# Designing a minibinder for a DUF2383 protein

The target is a DUF2383 domain-containing protein from Clostridia, possibly a single domain of it.

Target sequence: MANEDTINLLKECSSGVKMGIDGINSVIEKVDDKKLLFILEKYLKDHEKLEEKIEKELKKFNDDEKEPNPLAKAMSWAKVNMKLIKGEHDKTIADLMTEGCNMGIKSICRYMNEYDSAMESIKGLCYDLVEIEENFSKDLRSFL

Starting binder sequence: MKKKKKRKKKKKKALKALRKKTRKLIKKNGGKPSFAIEFFLWYLGRFIKLAFENENGDLLDEIEEVIESI

Predicted complex (target, then binder):
């Protein structure tokens, strides 16, 4: 049976990958540069593949994964209203996504330390997320 | 000058609302932050900054209203 650290860490990893997906989707339609668009699409797919692995693990614990309803509404509003931001978007998007990567790496590592008794397979999923965000951040640097 | 000062006041008001709501979300989550709450604070905070930099006071008001409605 899963211990409490395993379940808690898996839930935070799930939130992280879902917020990554939502974050990318909130800006991707405003990207002008085709190379930057390709990078966002690549990492969106990487997040979606990891989300599938995380969903399979969540099902093993008979746990319903749920995003907080208040935050989902705020994210939907932000996606619609991002178009109201004027000017060249590519640098702003690269800056925003880079900040998101750094915040995600910091938070996931902190949760792995807090839930240090979690199963190694679940820590592995968290390391996979960290690796995605590290590579994403590296690919964004030339667009800053 | 009056417009920029008014926008600054709106920005401060929106940020205050965001911090207050974030504290309430943490309290509802057993006094413990979560990735979703941290993302909420970060993402909307960045959107407030972008709205201010784009000189959009109406958008700042809308962001505050969304925060209060959560």
């Amino acid at each position: 049976m899963a211990n409490e650290d395993t379940i808690n860490l898996l839930k935070e990893c799930s939130s992280g990958v879902k917020m990554g997906i939502d974050g990318i989707n909130s800006v991707i339609e405003k990207v002008d540069d085709k190379k930057l668009l390709f990078i966002l699409e690549k990492y969106l797919k990487d997040h979606e593949k990891l989300e599938e692995k995380i969903e399979k693990e969540l099902k093993k614990f008979n746990d319903d994964e749920k995003e907080p309803n208040p935050l989902a509404k705020a994210m939907s509003w932000a996606k619609v209203n991002m178009k109201l931001i004027k000017g060249e978007h590519d640098k702003t998007i690269a800056d925003l996504m880079t900040e998101g990567c750094n915040m995600g790496i910091k938070s996931i590592c902190r949760y792995m330390n807090e839930y240090d008794s979690a199963m190694e397979s679940i820590k592995g999923l968290c390391y996979d997320l960290v690796e995605i965000e590290e590579n994403f951040s590296k690919d964004l640097r030339s667009f800053l | 000058m009056k417009k920029k000062k008014k926008r600054k006041k709106k920005k401060k008001k929106a940020l205050k609302a965001l911090r207050k709501k974030t504290r309430k979300l943490i309290k509802k989550n057993g006094g413990k932050p979560s990735f979703a709450i941290e993302f909420f604070l970060w993402y909307l905070g960045r959107f407030i900054k972008l709205a201010f930099e784009n000189e959009n006071g109406d958008l700042l008001d809308e962001i505050e209203e969304v925060i209060e409605s959560i």

All structures and effects on binding described here are computed predictions, not laboratory observations.

## 1. Position 38

What happens with aspartate in place of Glu38, a residue in the binder's second helix that hydrogen-bonds to the target's Ser107 and forms a salt bridge with its Arg110?

The design ranks better than the start, so Asp38 is carried forward. It bonds to Ser107 and now to target Tyr111, which loses its bond to binder Phe35's backbone. The salt bridge is absent here but returns in later models. The shorter acid probably fits these hydroxyl groups better.

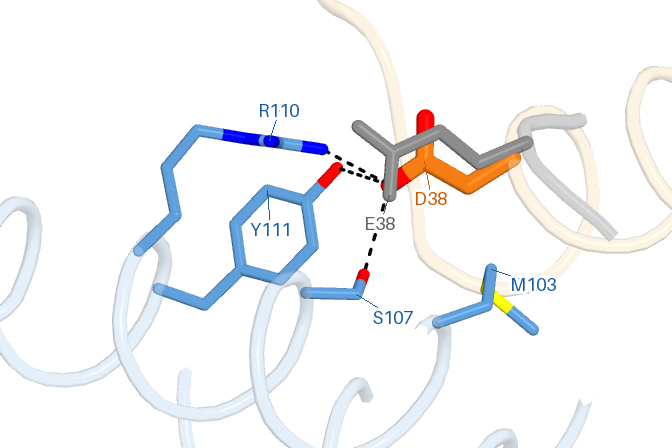
Aspartate (orange) in place of Glu38 (gray), with target Ser107, Arg110 and Tyr111 in blue. In every panel, a dashed line is a polar contact in that particular model; the text goes by what most predictions agree on, which may be fewer bonds.

## 2. Position 56

The binder's loop residue Asn56 only grazes target Leu84. How does tyrosine fare in its place?

The ranking hardly moves, and Asn56 stays. Tyrosine bonds to Leu84's backbone and rests against Leu84 and target Lys86, while binder Phe47 loses touch with target Ile85. The gains and the loss may cancel.

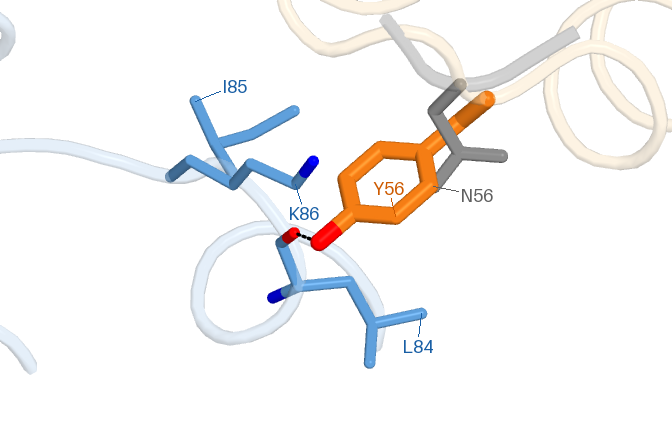
Tyrosine in place of Asn56, beside target Leu84, Ile85 and Lys86.

## 3. Position 62

In the binder's third helix, Glu62 leans on target Trp77. What does arginine in place of Glu62 do?

This design ranks better and becomes the best so far. Arg62 also lies against Trp77, and binder Tyr43 gains contact with target Met82. Arginine's flat, positive tip may suit the electron-rich tryptophan ring better than an acid does.

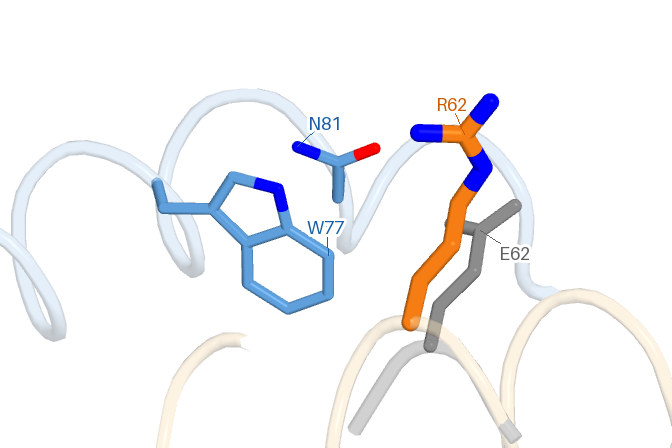
Arginine in place of Glu62, with target Trp77 and Asn81.

## 4. Positions 38 and 56

Binder Asp38 engages the target's Ser107, Arg110 and Tyr111, while Asn56 brushes its Leu84. What follows from threonine in place of Asp38 and valine in place of Asn56?

The pair ranks far worse and is dropped. The binder can no longer be placed reliably on the target. Losing the acid beside Arg110 is a plausible cause, but neither change is tested alone.

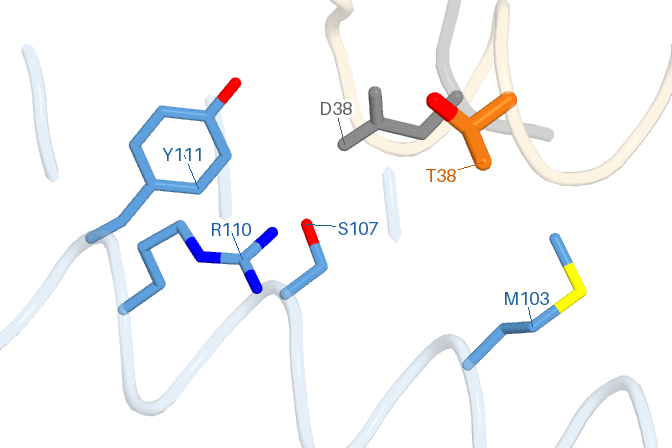
Threonine in place of Asp38, with target Ser107, Arg110 and Tyr111.

## 5. Position 42

Trp42, on the binder's second helix, covers target Leu96, Glu99, Gly100 and Met103. How does phenylalanine in place of Trp42 compare?

It ranks far worse, so tryptophan remains. Phenylalanine touches the same residues, although binder Leu59 parts from target Trp77. The contacts explain little, but a smaller ring may leave the hollow over Gly100 underfilled, and it has no NH to offer Glu99.

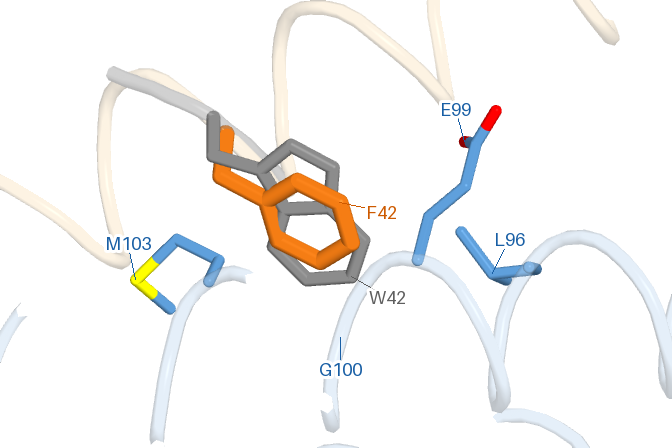
Phenylalanine in place of Trp42, against target Leu96, Glu99, Gly100 and Met103.

## 6. Position 32

From a binder loop, Lys32 forms a salt bridge with target Glu114. What comes of tyrosine in place of Lys32?

The result is a far worse ranking, and lysine is kept. Tyrosine only skims Glu114. Binder Phe35 gains packing and a backbone bond with target Tyr111, but these apparently cannot make up for the lost charge pair.

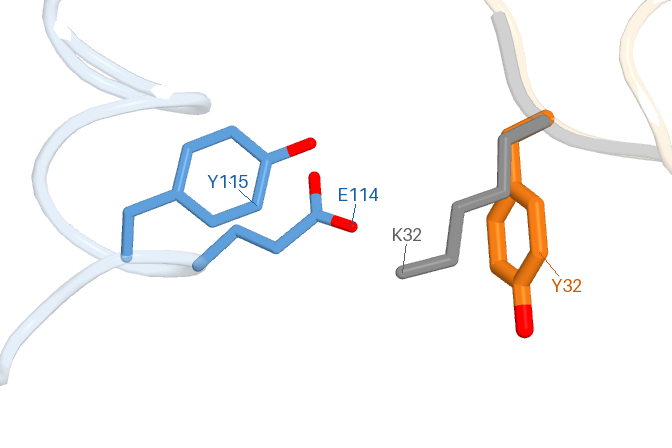
Tyrosine in place of Lys32, near target Glu114 and Tyr115.

## 7. Positions 35 and 38

Binder Phe35 nestles among target Ser15, Gly16, Met19, Met103, Gly104, Ser107 and Ile108, with its backbone bonded to Glu12. Nearby, Asp38 holds the target's Ser107, Arg110 and Tyr111. What about glutamine in place of Phe35 and phenylalanine in place of Asp38?

This design ranks far worse and is set aside. No trustworthy binding arrangement emerges. A polar group in a largely nonpolar pocket could be responsible, as could a nonpolar ring among polar partners.

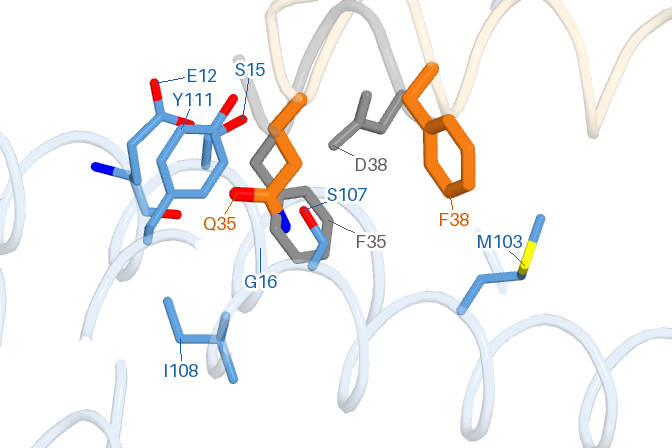
Glutamine in place of Phe35 and phenylalanine in place of Asp38, with target Glu12, Gly16, Met103, Ser107 and Tyr111.

## 8. Positions 34 and 70

The backbone of binder loop residue Ser34 bonds to target Tyr111, and the binder's terminal Ile70 rests on target Pro70 and Ala74. Where do methionine in place of Ser34 and aspartate in place of Ile70 lead?

They lead to a far worse ranking, and neither is kept. Met34 preserves the backbone bond, while Asp70 makes only glancing contact with target Pro70 and Lys73. Binder Tyr43 trades target Met82 for Leu96. A charge may suit the nonpolar patch poorly, though methionine could also contribute.

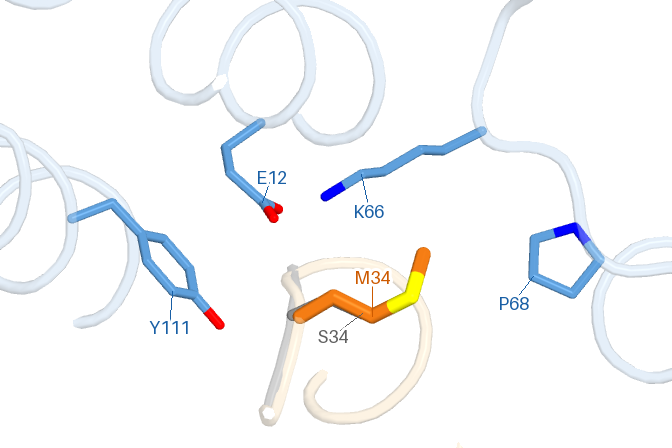
Methionine in place of Ser34, with target Glu12, Lys66, Pro68 and Tyr111.

## 9. Positions 34 and 66

Besides Ser34 with its backbone bond to target Tyr111, the binder has Val66, in the third helix, against target Ala74 and Trp77. How do lysine in place of Ser34 and threonine in place of Val66 perform?

Together they rank far worse and are discarded. Lys34 gives up the backbone bond for a salt bridge with target Glu12, and Thr66 bonds to Trp77 but leaves Ala74. Binder Asp38 also loses target Ser107. The new polar links may be worth less than what they displace.

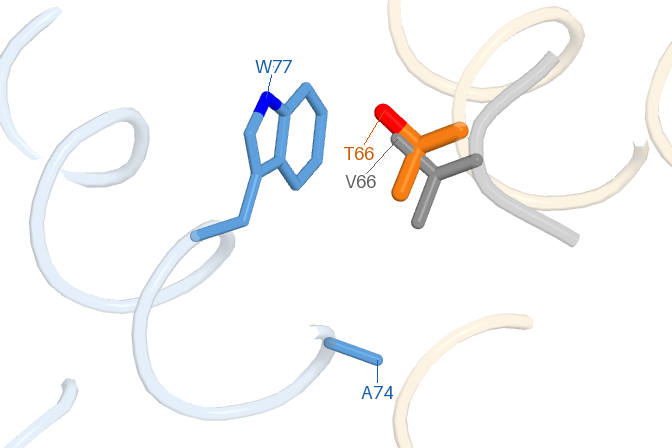
Threonine in place of Val66, beside target Ala74 and Trp77.

## 10. Positions 40 and 56

Phe40, in the binder's second helix, sits against target Leu71, and Asn56 lightly touches target Leu84. What is the effect of asparagine in place of Phe40 and serine in place of Asn56?

The ranking is far worse, so both changes go. Asn40 still meets Leu71, but Ser56 has no lasting partner. Binder Asp38, Trp42 and Tyr43 lose target Ser107, Met103 and Met82, respectively. A small amide probably covers leucine poorly, although its share of the decline is unknown.

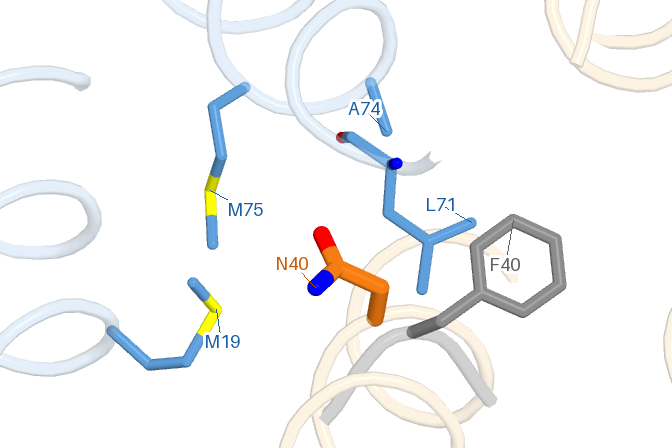
Asparagine in place of Phe40, near target Met19, Leu71, Ala74 and Met75.

## 11. Position 39

Phe39, on the same binder helix, lies among target Met19, Met75 and Met103. What difference does tyrosine in place of Phe39 make?

It ranks about the same, and phenylalanine stays. Tyrosine keeps the methionine contacts, while binder Leu59 loses target Trp77. Flexible methionines pack well around aromatic rings and seem to tolerate the hydroxyl without rewarding it.

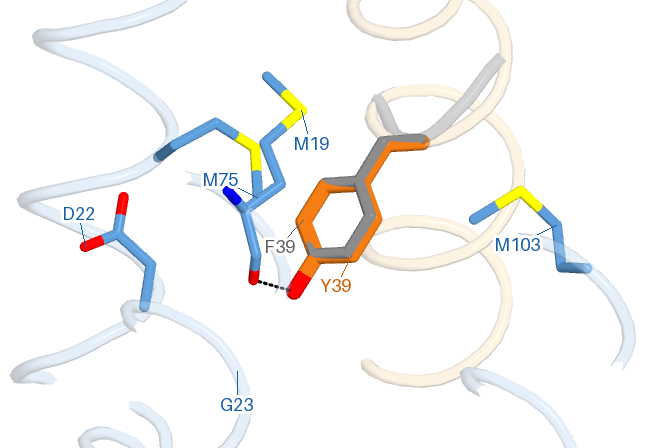
Tyrosine in place of Phe39, among target Met19, Met75 and Met103.

## 12. Position 33

The binder's loop residue Pro33 brushes target Tyr111. What happens with phenylalanine in place of Pro33?

The ranking holds level, so proline is retained. Phenylalanine makes equally faint contact with Tyr111, suggesting that this side chain contributes little to the interface.

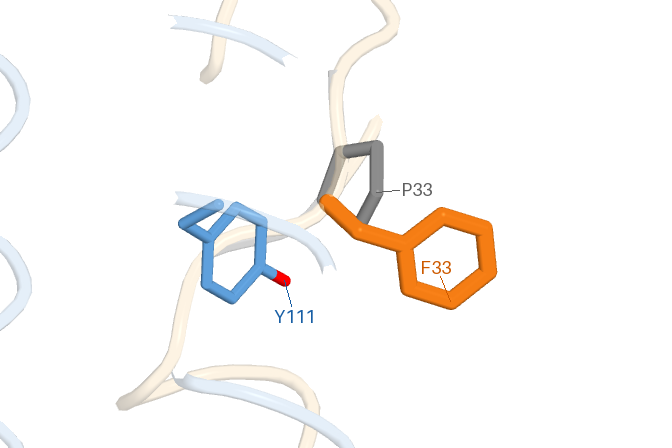
Phenylalanine in place of Pro33, near target Tyr111.

## 13. Position 51

Ala51, late in the binder's second helix, just reaches target Ile85. How does leucine in place of Ala51 turn out?

The design ranks far worse, and alanine remains. Leucine finds no steady target partner, and binder Tyr43 loses target Met82. The added bulk may disturb the binder's own packing, but the contacts do not establish this.

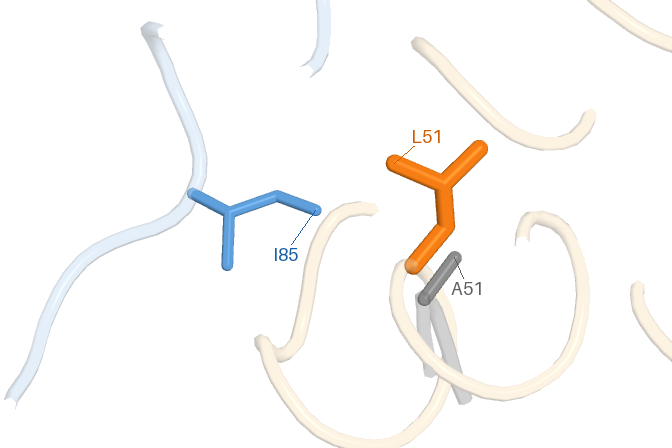
Leucine in place of Ala51, near target Ile85.

## 14. Positions 56 and 70

Binder Asn56 grazes target Leu84, and Ile70 lies on target Pro70 and Ala74. What do glutamine in place of Asn56 and valine in place of Ile70 bring?

The combination ranks better, and both join the best design so far. Gln56 bonds to the backbone of target Leu84 and Lys86 and leans on Lys86, while Val70 lightly touches target Pro70, Leu71 and Ala74. Binder Ala36 and Phe40 gain target Met19 and Met75, respectively, though Asn54 and Leu59 give up contacts.

Glutamine's extra reach may help. Yet tyrosine also bonded to Leu84 without benefit, and valine's contribution cannot be separated.

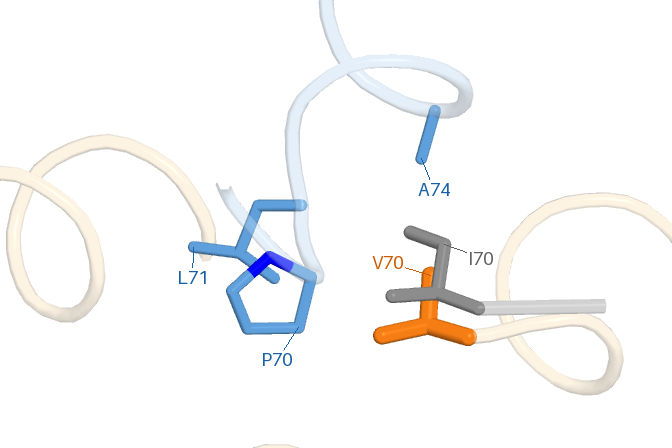
Valine in place of Ile70, with target Pro70, Leu71 and Ala74.

## 15. Positions 39 and 54

Binder Phe39 contacts target Met19, Met75 and Met103, while Asn54 rests on target Lys86 and bonds to its backbone. How do valine in place of Phe39 and histidine in place of Asn54 compare?

They rank far worse and are not adopted. His54 keeps its hold on Lys86 and adds target Ile85, but Val39 falls short of Met75. Binder Phe35 and Ala36 lose Met19, and Arg62 loses a bond to target Asn81. Since tyrosine was tolerated at position 39, the missing ring is a likely, though unisolated, cause.

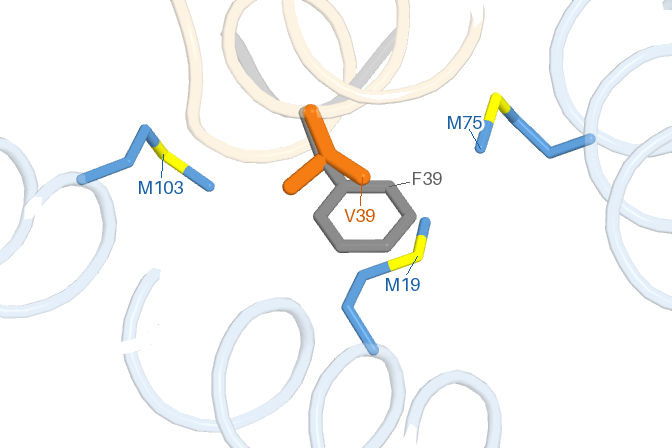
Valine in place of Phe39, with target Met19, Met75 and Met103.

## 16. Position 43

Midway along the binder's second helix, Tyr43 bonds to target Ser26 and packs against Met75, Ala78 and Met82. What results from leucine in place of Tyr43?

A far worse ranking results, so tyrosine stays. Leucine retains only a faint touch on Ala78, and binder Lys32 loses its salt bridge with target Glu114. The site appears to need tyrosine's reach, and perhaps its hydroxyl too.

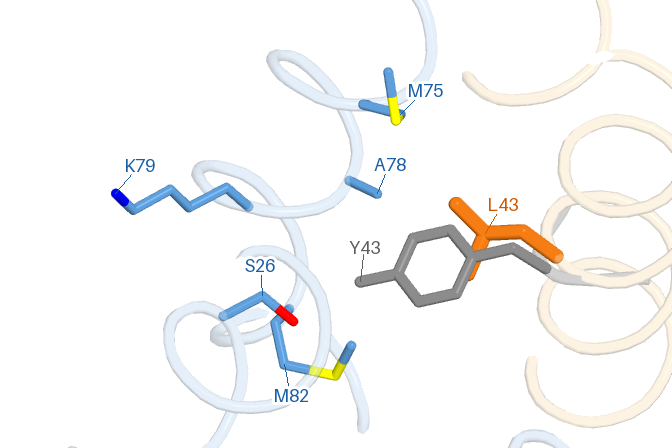
Leucine in place of Tyr43, with target Ser26, Met75, Ala78 and Met82.

## 17. Positions 46 and 47

Binder Arg46 forms salt bridges with target Asp95 and Glu99 and lies along Leu96. Its neighbor Phe47 meets target Trp77, Ala78, Asn81, Met82 and Ile85. What about lysine in place of Arg46 and tryptophan in place of Phe47?

This design ranks worse, and neither change is kept. Lysine preserves the salt bridges, and tryptophan keeps Phe47's partners except Asn81. Binder Ala36, Phe40 and Tyr43 lose their respective contacts with target Met19, Met75 and Met82, though other contacts form. The larger ring may shift the helix, or lysine may grip the acids less well.

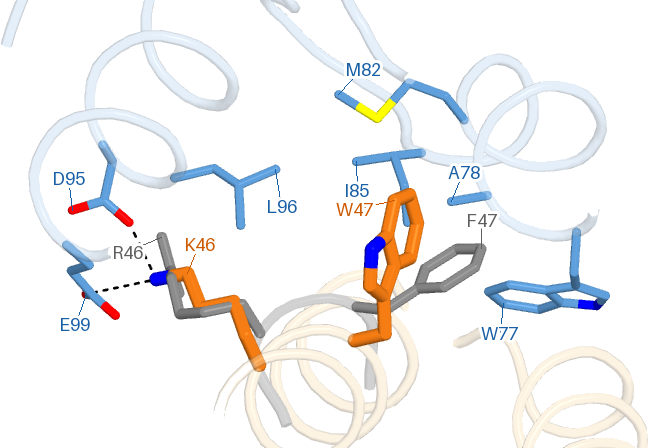
Tryptophan in place of Phe47 and lysine in place of Arg46, with target Trp77, Met82, Ile85, Asp95 and Glu99.

## What this target wants from a binder

The best design overall is design 14, carrying Asp38, Gln56, Arg62 and Val70. It ranks far better than the start, and its interface is predicted with confidence.

Final binder sequence: MKKKKKRKKKKKKALKALRKKTRKLIKKNGGKPSFAIDFFLWYLGRFIKLAFENEQGDLLDRIEEVIESV

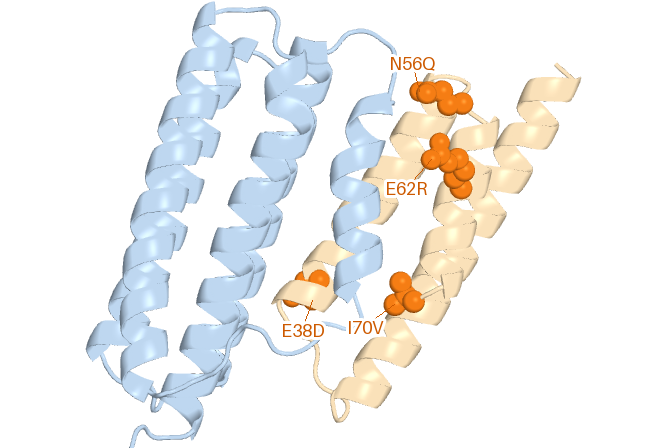
The final complex, with the target pale blue, the binder pale orange and the changed side chains as orange spheres.

The predictions favor an aromatic face on the binder's second helix. Phe35 fills the pocket by target Gly16 and Gly104, phenylalanine or tyrosine at 39 meets the methionines, and Phe40 covers target Leu71 and Met75. Trp42 lies over target Gly100, Tyr43 reaches target Ser26, and Phe47 sits by target Trp77 and Met82. Single changes give the clearest support for Trp42 and Tyr43.

Around this core, the predictions favor matched polar partners: Lys32 for target Glu114, Asp38 for target Ser107, Arg110 and Tyr111, and Arg46 for target Asp95 and Glu99. The amides of binder Asn54 and Gln56 meet the target's backbone around Lys86. On the third helix, Arg62 and the nonpolar Ile63 and Val66 cover target Trp77.

They disfavor shrinking the core rings, removing the charge at binder position 32 and adding bulk at 51. Paired changes also caution against losing the acid at 38, replacing Ser34, or putting polar side chains at 35, 40, 66 or 70. An added contact does not by itself mean better predicted binding, so check what the rest of the interface gives up for it.